The target is a homing endonuclease LAGLIDADG domain-containing protein from Methylophaga, or possibly one domain of it: MLMEYRDIDLAWTAGFIDGEGCLHIMKQKYKLASTGEIKYTHTVRLHIVQNNLEVLEHIRDTLGIHANIHKIKRSIETNRQCYTLNYNSSHAYKAIKLIEPYLVRKRPEARAILDFWKLGKLEMRTGRKPLPTEIWDIREWWYRKLQRMK

The starting design is a 94-residue minibinder: GEEEREKIRLMLKDVMPVLFTLFVTENAAPGATDEEVNEFIDSYDEEGIADYLLANRDQFVRFVELNDVEDVLDGVTIDDPEELLDKIVEAVKQ

Predicted structure:
Amino acid sequence: MLMEYRDIDLAWTAGFIDGEGCLHIMKQKYKLASTGEIKYTHTVRLHIVQNNLEVLEHIRDTLGIHANIHKIKRSIETNRQCYTLNYNSSHAYKAIKLIEPYLVRKRPEARAILDFWKLGKLEMRTGRKPLPTEIWDIREWWYRKLQRMK
Amino acid sequence: GEEEREKIRLMLKDVMPVLFTLFVTENAAPGATDEEVNEFIDSYDEEGIADYLLANRDQFVRFVELNDVEDVLDGVTIDDPEELLDKIVEAVKQ
């Protein structure tokens, strides 16, 4: 079989994400109540903005991964309601892994995120234990590398 | 006991800022920079965070249901996201 129907749907989705999607690593702060220490966490994100809700619902159905679709402020210029399909953390990773083989424009960023996830051990559950310094350094290195790729 | 209850209270207080950060990040406008999102986060103190989560209760509950937050909770199972929010608020405002 030269091409499967699932491959066609994933390729279309990847093409849409190449044009309308944003995939990146975010670095966000929080303050521990117990110590007062300010700490940072790295999060994988994938989001797609579209004025057509059915397109976003189709993308979500194709990926088969639960995610929020948010209404965002109506554009004054177009007078169209806009929506964003948001994937975070492990859901973003799974979505990016599915589409990475079909991306063209954003494939280097997708590959960097997949390496970040694997080498930064984001799948490991650490709970409230401090993140080992080596792992933090790896996550920060990939975060900064992705920032430079823009 | 009271000692165990205090340990749970402190745990919930540590978890709240992480959940708040993840929740705010989930709802950040497309194109918001890390700096902009962090400035928003930094404008809230502990009680302000609790008030924010309560004011956005439905969206927060949905966020917890749709995302894997159990790692943040140190592997503790969440049976009821509304109960989680209520316990967090109780821990902060007690």

The site centers on the target's strands, including residues 25 to 32, T43, R45, H47 and N88, with loops at A33 and S34, H66 to N68, and M124 to R128. The binder lays helices 1 and 2 against the strands, while an acidic loop after helix 3 faces target R125.

All structures and outcomes here are computed rather than measured, with each effect read from a comparison of predicted interfaces. Each mutant is made from, and judged against, the best sequence so far, called the working design.

What happens if the binder takes D14A in helix 1 and N67Y in the loop after helix 3?

Result: The mutant ranks worse. Binder D14 hydrogen-bonds to target S34 and the backbone of A33 and S34, and forms a salt bridge with R128. Alanine's methyl group can do none of this, while binder N67 has little contact to lose. D14A is the natural suspect, but the mutant cannot be placed reliably and the mutations are not separated.

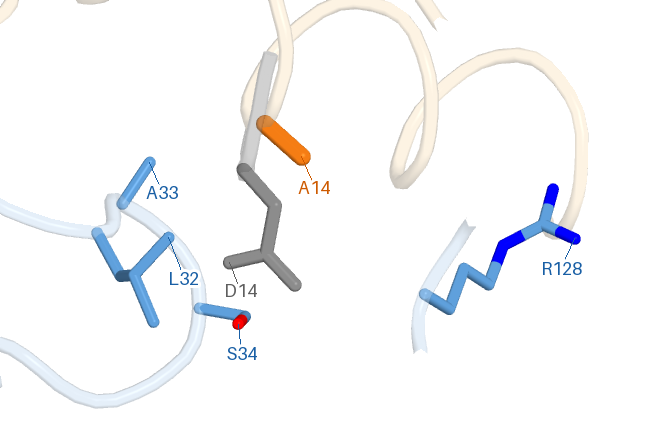
D14A beside target L32, A33, S34 and R128, with the old side chain gray, the new one orange and target residues blue. Each close-up shows one of several predicted models, with close polar atoms joined by dashes; the discussion ignores those that don't recur across predictions.

How does T25Q, in helix 1, fare alone?

Result: It underperforms in silico. Binder T25 rests against target M26, and its backbone hydrogen-bonds to R45. The longer glutamine may not fit where the helix comes so close to the strands, though there is no dependable pose to show it.

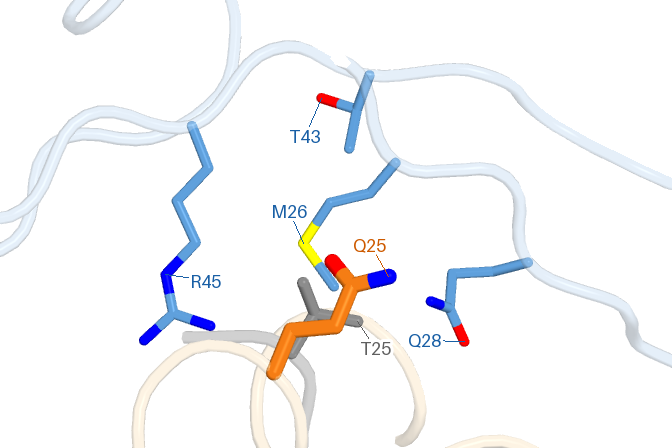
T25Q with target M26, Q28, T43 and R45.

What about K13F in helix 1 with D71Q in the acidic loop?

Result: The pair comes out behind in the prediction. Binder K13 only grazes target A33, whereas binder D71 lies against target R125 and hydrogen-bonds to the T126 backbone. Removing a negative charge beside arginine is a plausible cost, but the mutant's placement is uncertain and phenylalanine may contribute.

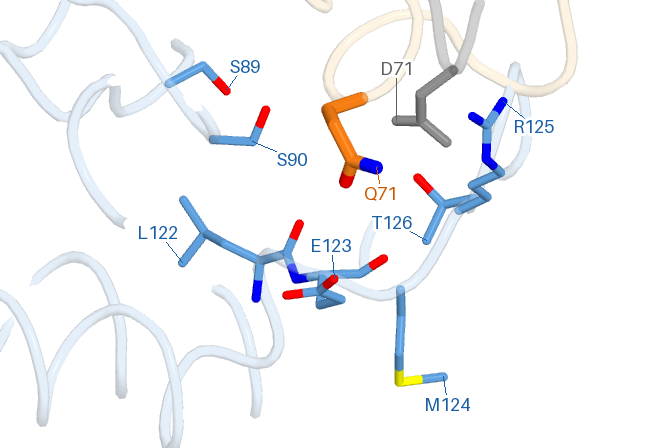
D71Q laid onto the earlier design's pose, near target S89, S90 and L122 to T126.

Suppose D14T is combined with I41G in helix 2: what follows?

Result: The mutant ranks far worse. Threonine keeps a hydrogen-bonding group but lacks the charge that pairs with target R128. Binder I41 only brushes target Q28 and K29, yet glycine tends to loosen a helix. Both effects could matter, and no trustworthy pose distinguishes them.

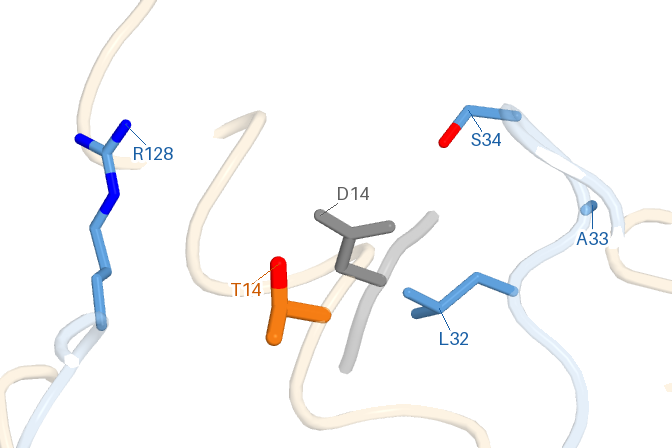
D14T with target L32, A33, S34 and R128.

Where do N27Q in helix 1 and D42Y in helix 2 leave the design?

Result: They leave it behind in the prediction. Binder N27 hydrogen-bonds to target H70, and binder D42 forms a salt bridge with target K29. Glutamine changes the reach of the first, and tyrosine removes the charge of the second. Either might explain the loss, as the mutant's own contacts are unresolved.

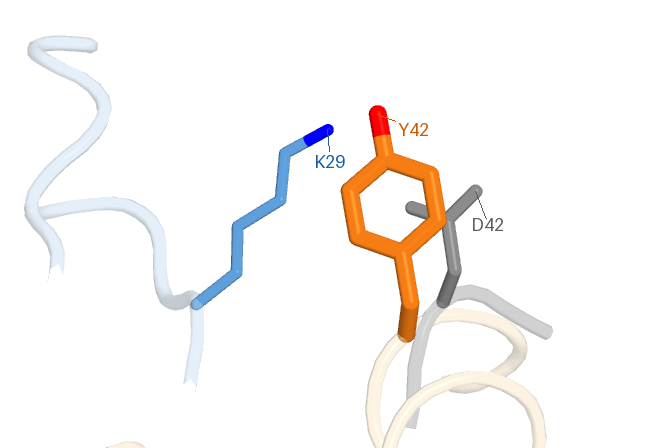
D42Y beside target K29.

What do N38Q in helix 2 and L66F in helix 3 do together?

Result: The mutant outperforms the start in silico and becomes the working design. Binder N38 hydrogen-bonds to the backbone of target K27 and K29. Q38 keeps the K29 bond and engages target Q28 through its own backbone. At binder position 66, packing moves from target N68 to H66. Elsewhere, binder T25 gains contact with target T43, while binder E26 loses its bonds to target H70 and N88. This suggests a small resettling of the interface, which cannot be credited to either mutation alone.

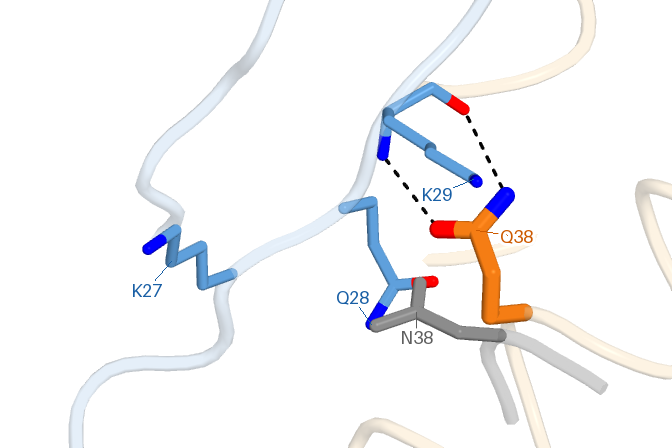
N38Q with target K27, Q28 and K29.

How does the acidic loop respond to N67D with D71N?

Result: This mutant falls far behind in the prediction. Net charge is unchanged, binder N67 has no lasting contact, and binder D71 only skims target R125 in this working design. Such thin contacts do not explain the size of the loss, and the mutant has no reliable placement. Perhaps the position of the charge matters.

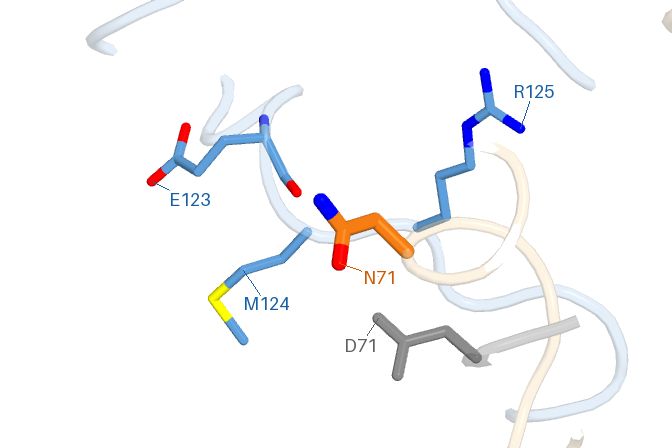
D71N laid onto the earlier design's pose, near target E123, M124 and R125.

What if E26S shortens a side chain near the end of helix 1?

Result: It ranks better, and S26 joins the working design. Glutamate and serine both lie against target N88, so the smaller, neutral residue may keep that contact without the cost of confining a carboxylate. Binder D42 gains a salt bridge with target K29 and binder D74 a hydrogen bond to the target's R128 backbone, although binder P30 loses its backbone bond to target H47.

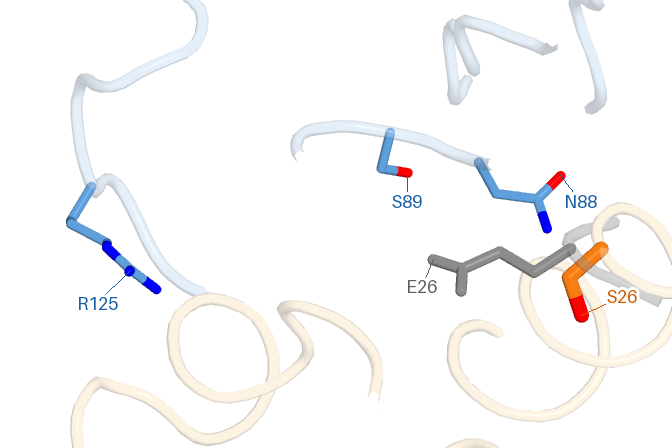
E26S with target N88, S89 and R125.

What comes of F66L, which returns leucine to helix 3?

Result: The ranking is about level, so F66 stays. Leucine touches target H66, A67 and N68, where phenylalanine leans on H66. Both hydrogen-bond to target H91 through their backbone, which may be why the exchange matters little.

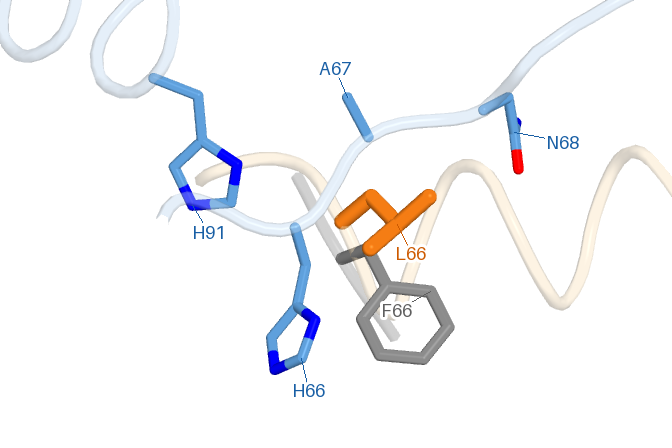
F66L with target H66, A67, N68 and H91.

And if the acidic loop takes N67Y with D71T?

Result: The mutant underperforms in silico. Binder Y67 gains packing against target N88, but T71 only skirts the target loop, giving up aspartate's packing against R125 and its bonds to the T126 and G127 backbone. The salt bridge from binder D42 also disappears. The looser hold on that loop probably outweighs the new packing.

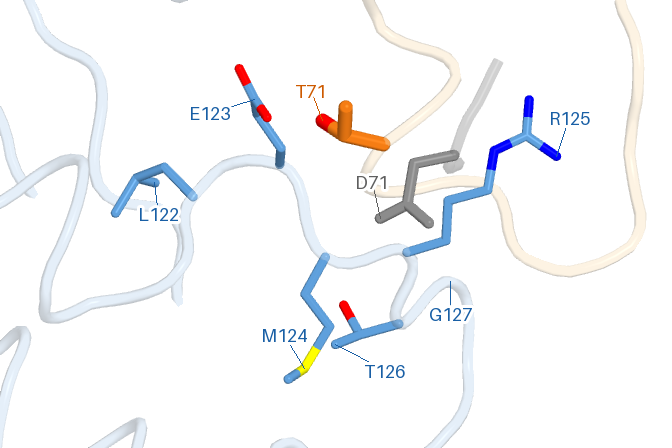
D71T along target L122 to G127.

How do Q38N and S43G, both in helix 2, compare with the working design?

Result: Together they rank worse. Binder N38 recovers its bond to the target's K27 backbone, but binder L22 and T25 lose their packing against target T41 and T43. Binder position 43 makes no persistent contact either way. Since glycine could still weaken the helix, the loss cannot be pinned on Q38N.

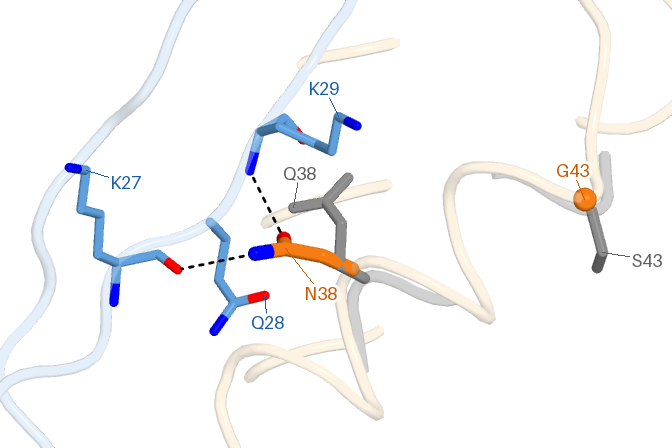
Q38N and S43G with target K27, Q28 and K29.

What does T25Q do now that the binder carries S26, Q38 and F66?

Result: It comes out far behind in the prediction. Threonine's packing against target M26 and T43 and its backbone bond to R45 give way to glutamine bonds with target Q28 and the K29 backbone. The binder shifts, and its M11, D14 and P17 lose packing contacts. New hydrogen bonds seem a poor trade for displacing helix 1.

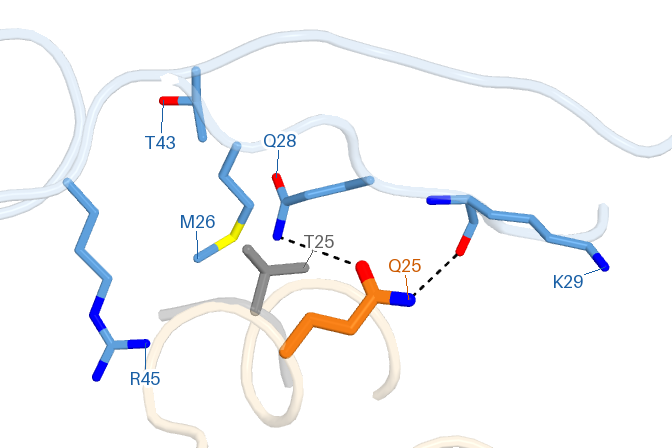
T25Q with target M26, Q28, K29, T43 and R45.

What is the effect of D42Y with R62Q in helix 3?

Result: The combination ranks worse. Binder Y42 still touches target K29 but cannot form the salt bridge, and binder D74 loses its hold on target R128. Binder position 62 stays at the fringe of target N68, so lost charge pairing is the likelier explanation.

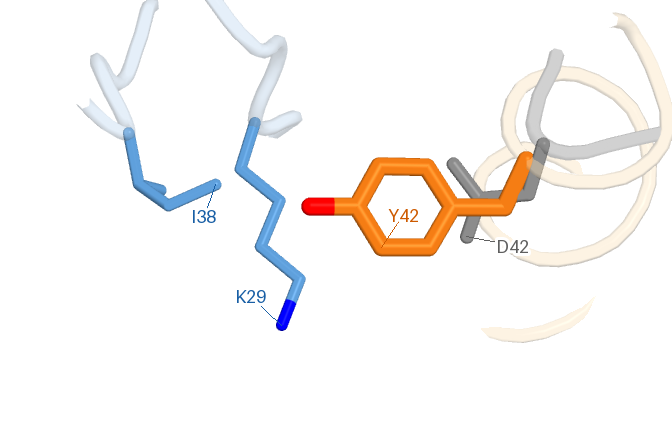
D42Y with target K29 and I38.

What happens when F66N makes that helix 3 position small and polar?

Result: It roughly ties in silico, and the working design is unchanged. Packing against target H66 disappears, as does the bond from binder D74 to the target's R128 backbone, but the backbone bond to target H91 survives. With phenylalanine, leucine and asparagine ranking alike, this side chain appears to contribute little.

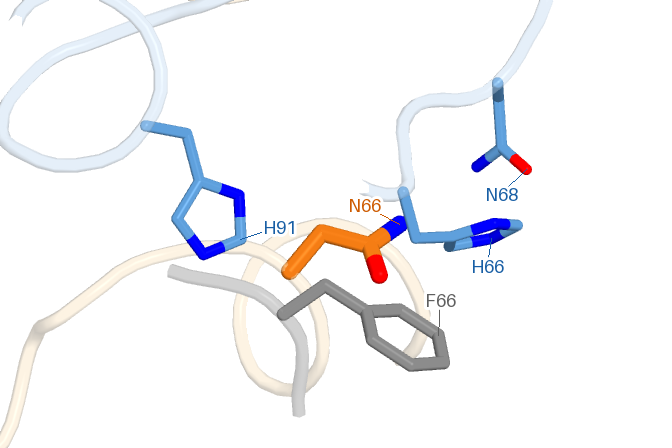
F66N with target H66, N68 and H91.

How about P17K in helix 1 alongside D42Q?

Result: The mutant underperforms by a wide margin in silico. Binder K17 trades proline's packing against target Y30 for a hydrogen bond to the K31 backbone, while binder Q42 scarcely reaches target K29. Both mutations also make the binder more positive beside a lysine-rich strand, which may add to the cost of the lost packing and salt bridge.

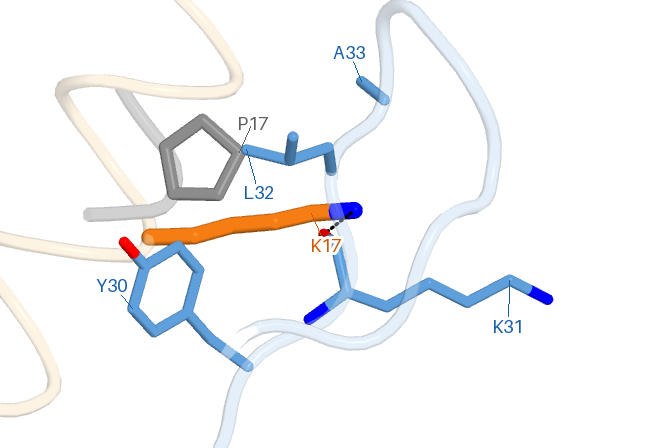
P17K with target Y30, K31, L32 and A33.

Where does T25Q land when paired with R62S?

Result: It lands behind the working design in the prediction. Binder Q25 again turns to target Q28 and K29, the pose moves, and binder D14 loses contacts with target L32 and A33. Binder S62 remains peripheral, so the pattern points to glutamine, as in the single mutant.

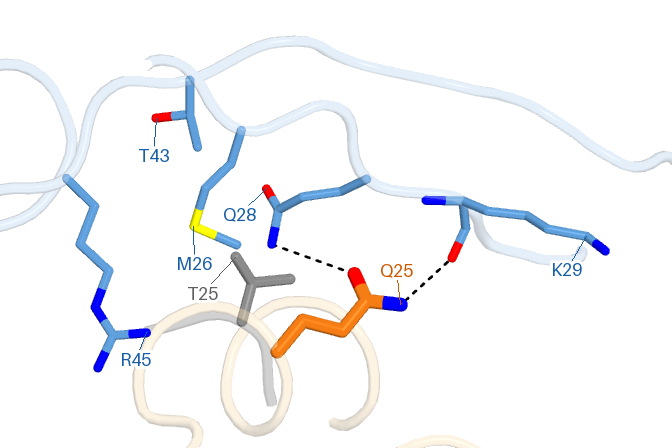
T25Q among target M26, Q28, K29, T43 and R45.

What results from M11E in helix 1 together with F66L?

Result: The mutant comes out ahead in the prediction, and both mutations enter the working design. Where binder M11 simply rests against target R128, E11 forms a salt bridge. Binder D14 and D74 give up their bridges to that arginine, which now meets binder V15 and the backbone of V72 and D74. Binder L66 touches target H66 and A67. Because F66L alone is about neutral, the gain probably comes from M11E.

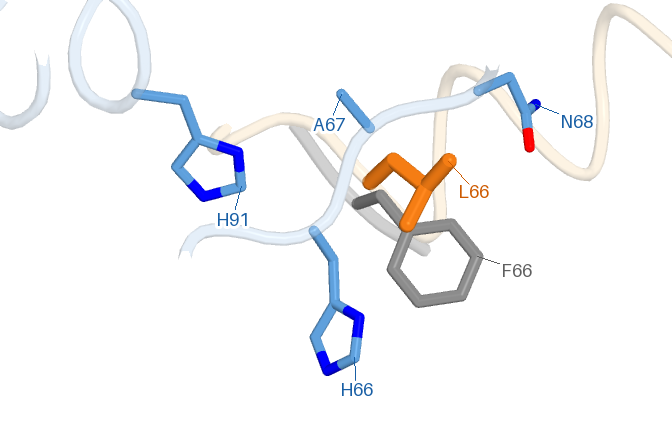
F66L beside target H66, A67, N68 and H91.

What if neighboring binder positions change together, as T25Q and S26E?

Result: This mutant ranks far worse. It replaces the threonine that fits against target M26 and T43, and returns glutamate to the position facing target N88. No clear pose emerges, but both incoming residues are also disfavored in single comparisons, so both probably contribute.

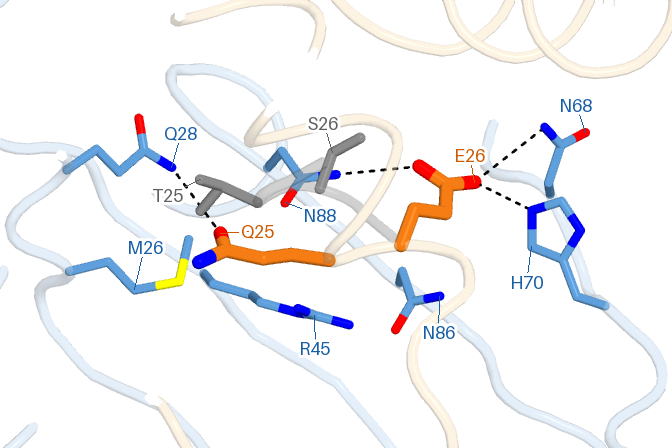
S26E and T25Q with target M26, Q28, R45, N68, H70, N86 and N88.

The best design carries M11E, E26S and N38Q, with leucine back at position 66. It ranks far better than the start, and its interface is predicted with confidence: GEEEREKIRLELKDVMPVLFTLFVTSNAAPGATDEEVQEFIDSYDEEGIADYLLANRDQFVRFVELNDVEDVLDGVTIDDPEELLDKIVEAVKQ

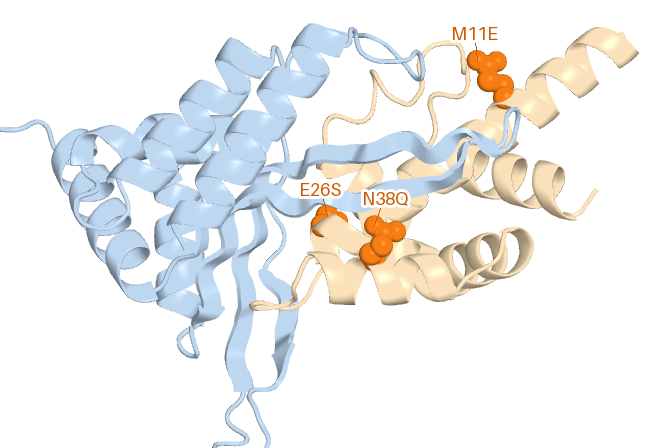
The whole final complex, with the target pale blue, the binder pale orange and side chains that differ from the start as orange spheres.

So what does this target want from a binder? Against its strands, the predictions favor compact side chains on helix 1: threonine at 25 against target M26 and T43, and serine at 26 beside target N88. These preferences have the cleanest support, since single mutations test them.

Around that center, the predictions favor acidic residues facing basic ones, with binder E11 at target R128 and binder D42 at target K29. They also favor aspartates that hydrogen-bond to loop backbone, with binder D14 at target A33 and S34 and binder D71 at target T126 and G127. Binder P17 against target Y30 and binder Q38 along target K29 complete the pattern, though all of these rest on paired mutations.

Binder position 66 tolerates aromatic, aliphatic and polar side chains while its backbone holds target H91. What the predictions disfavor is glutamine at binder position 25, glutamate at 26, and combinations that remove the aspartates at 14, 42 or 71, put lysine at 17, or introduce glycine into helix 2.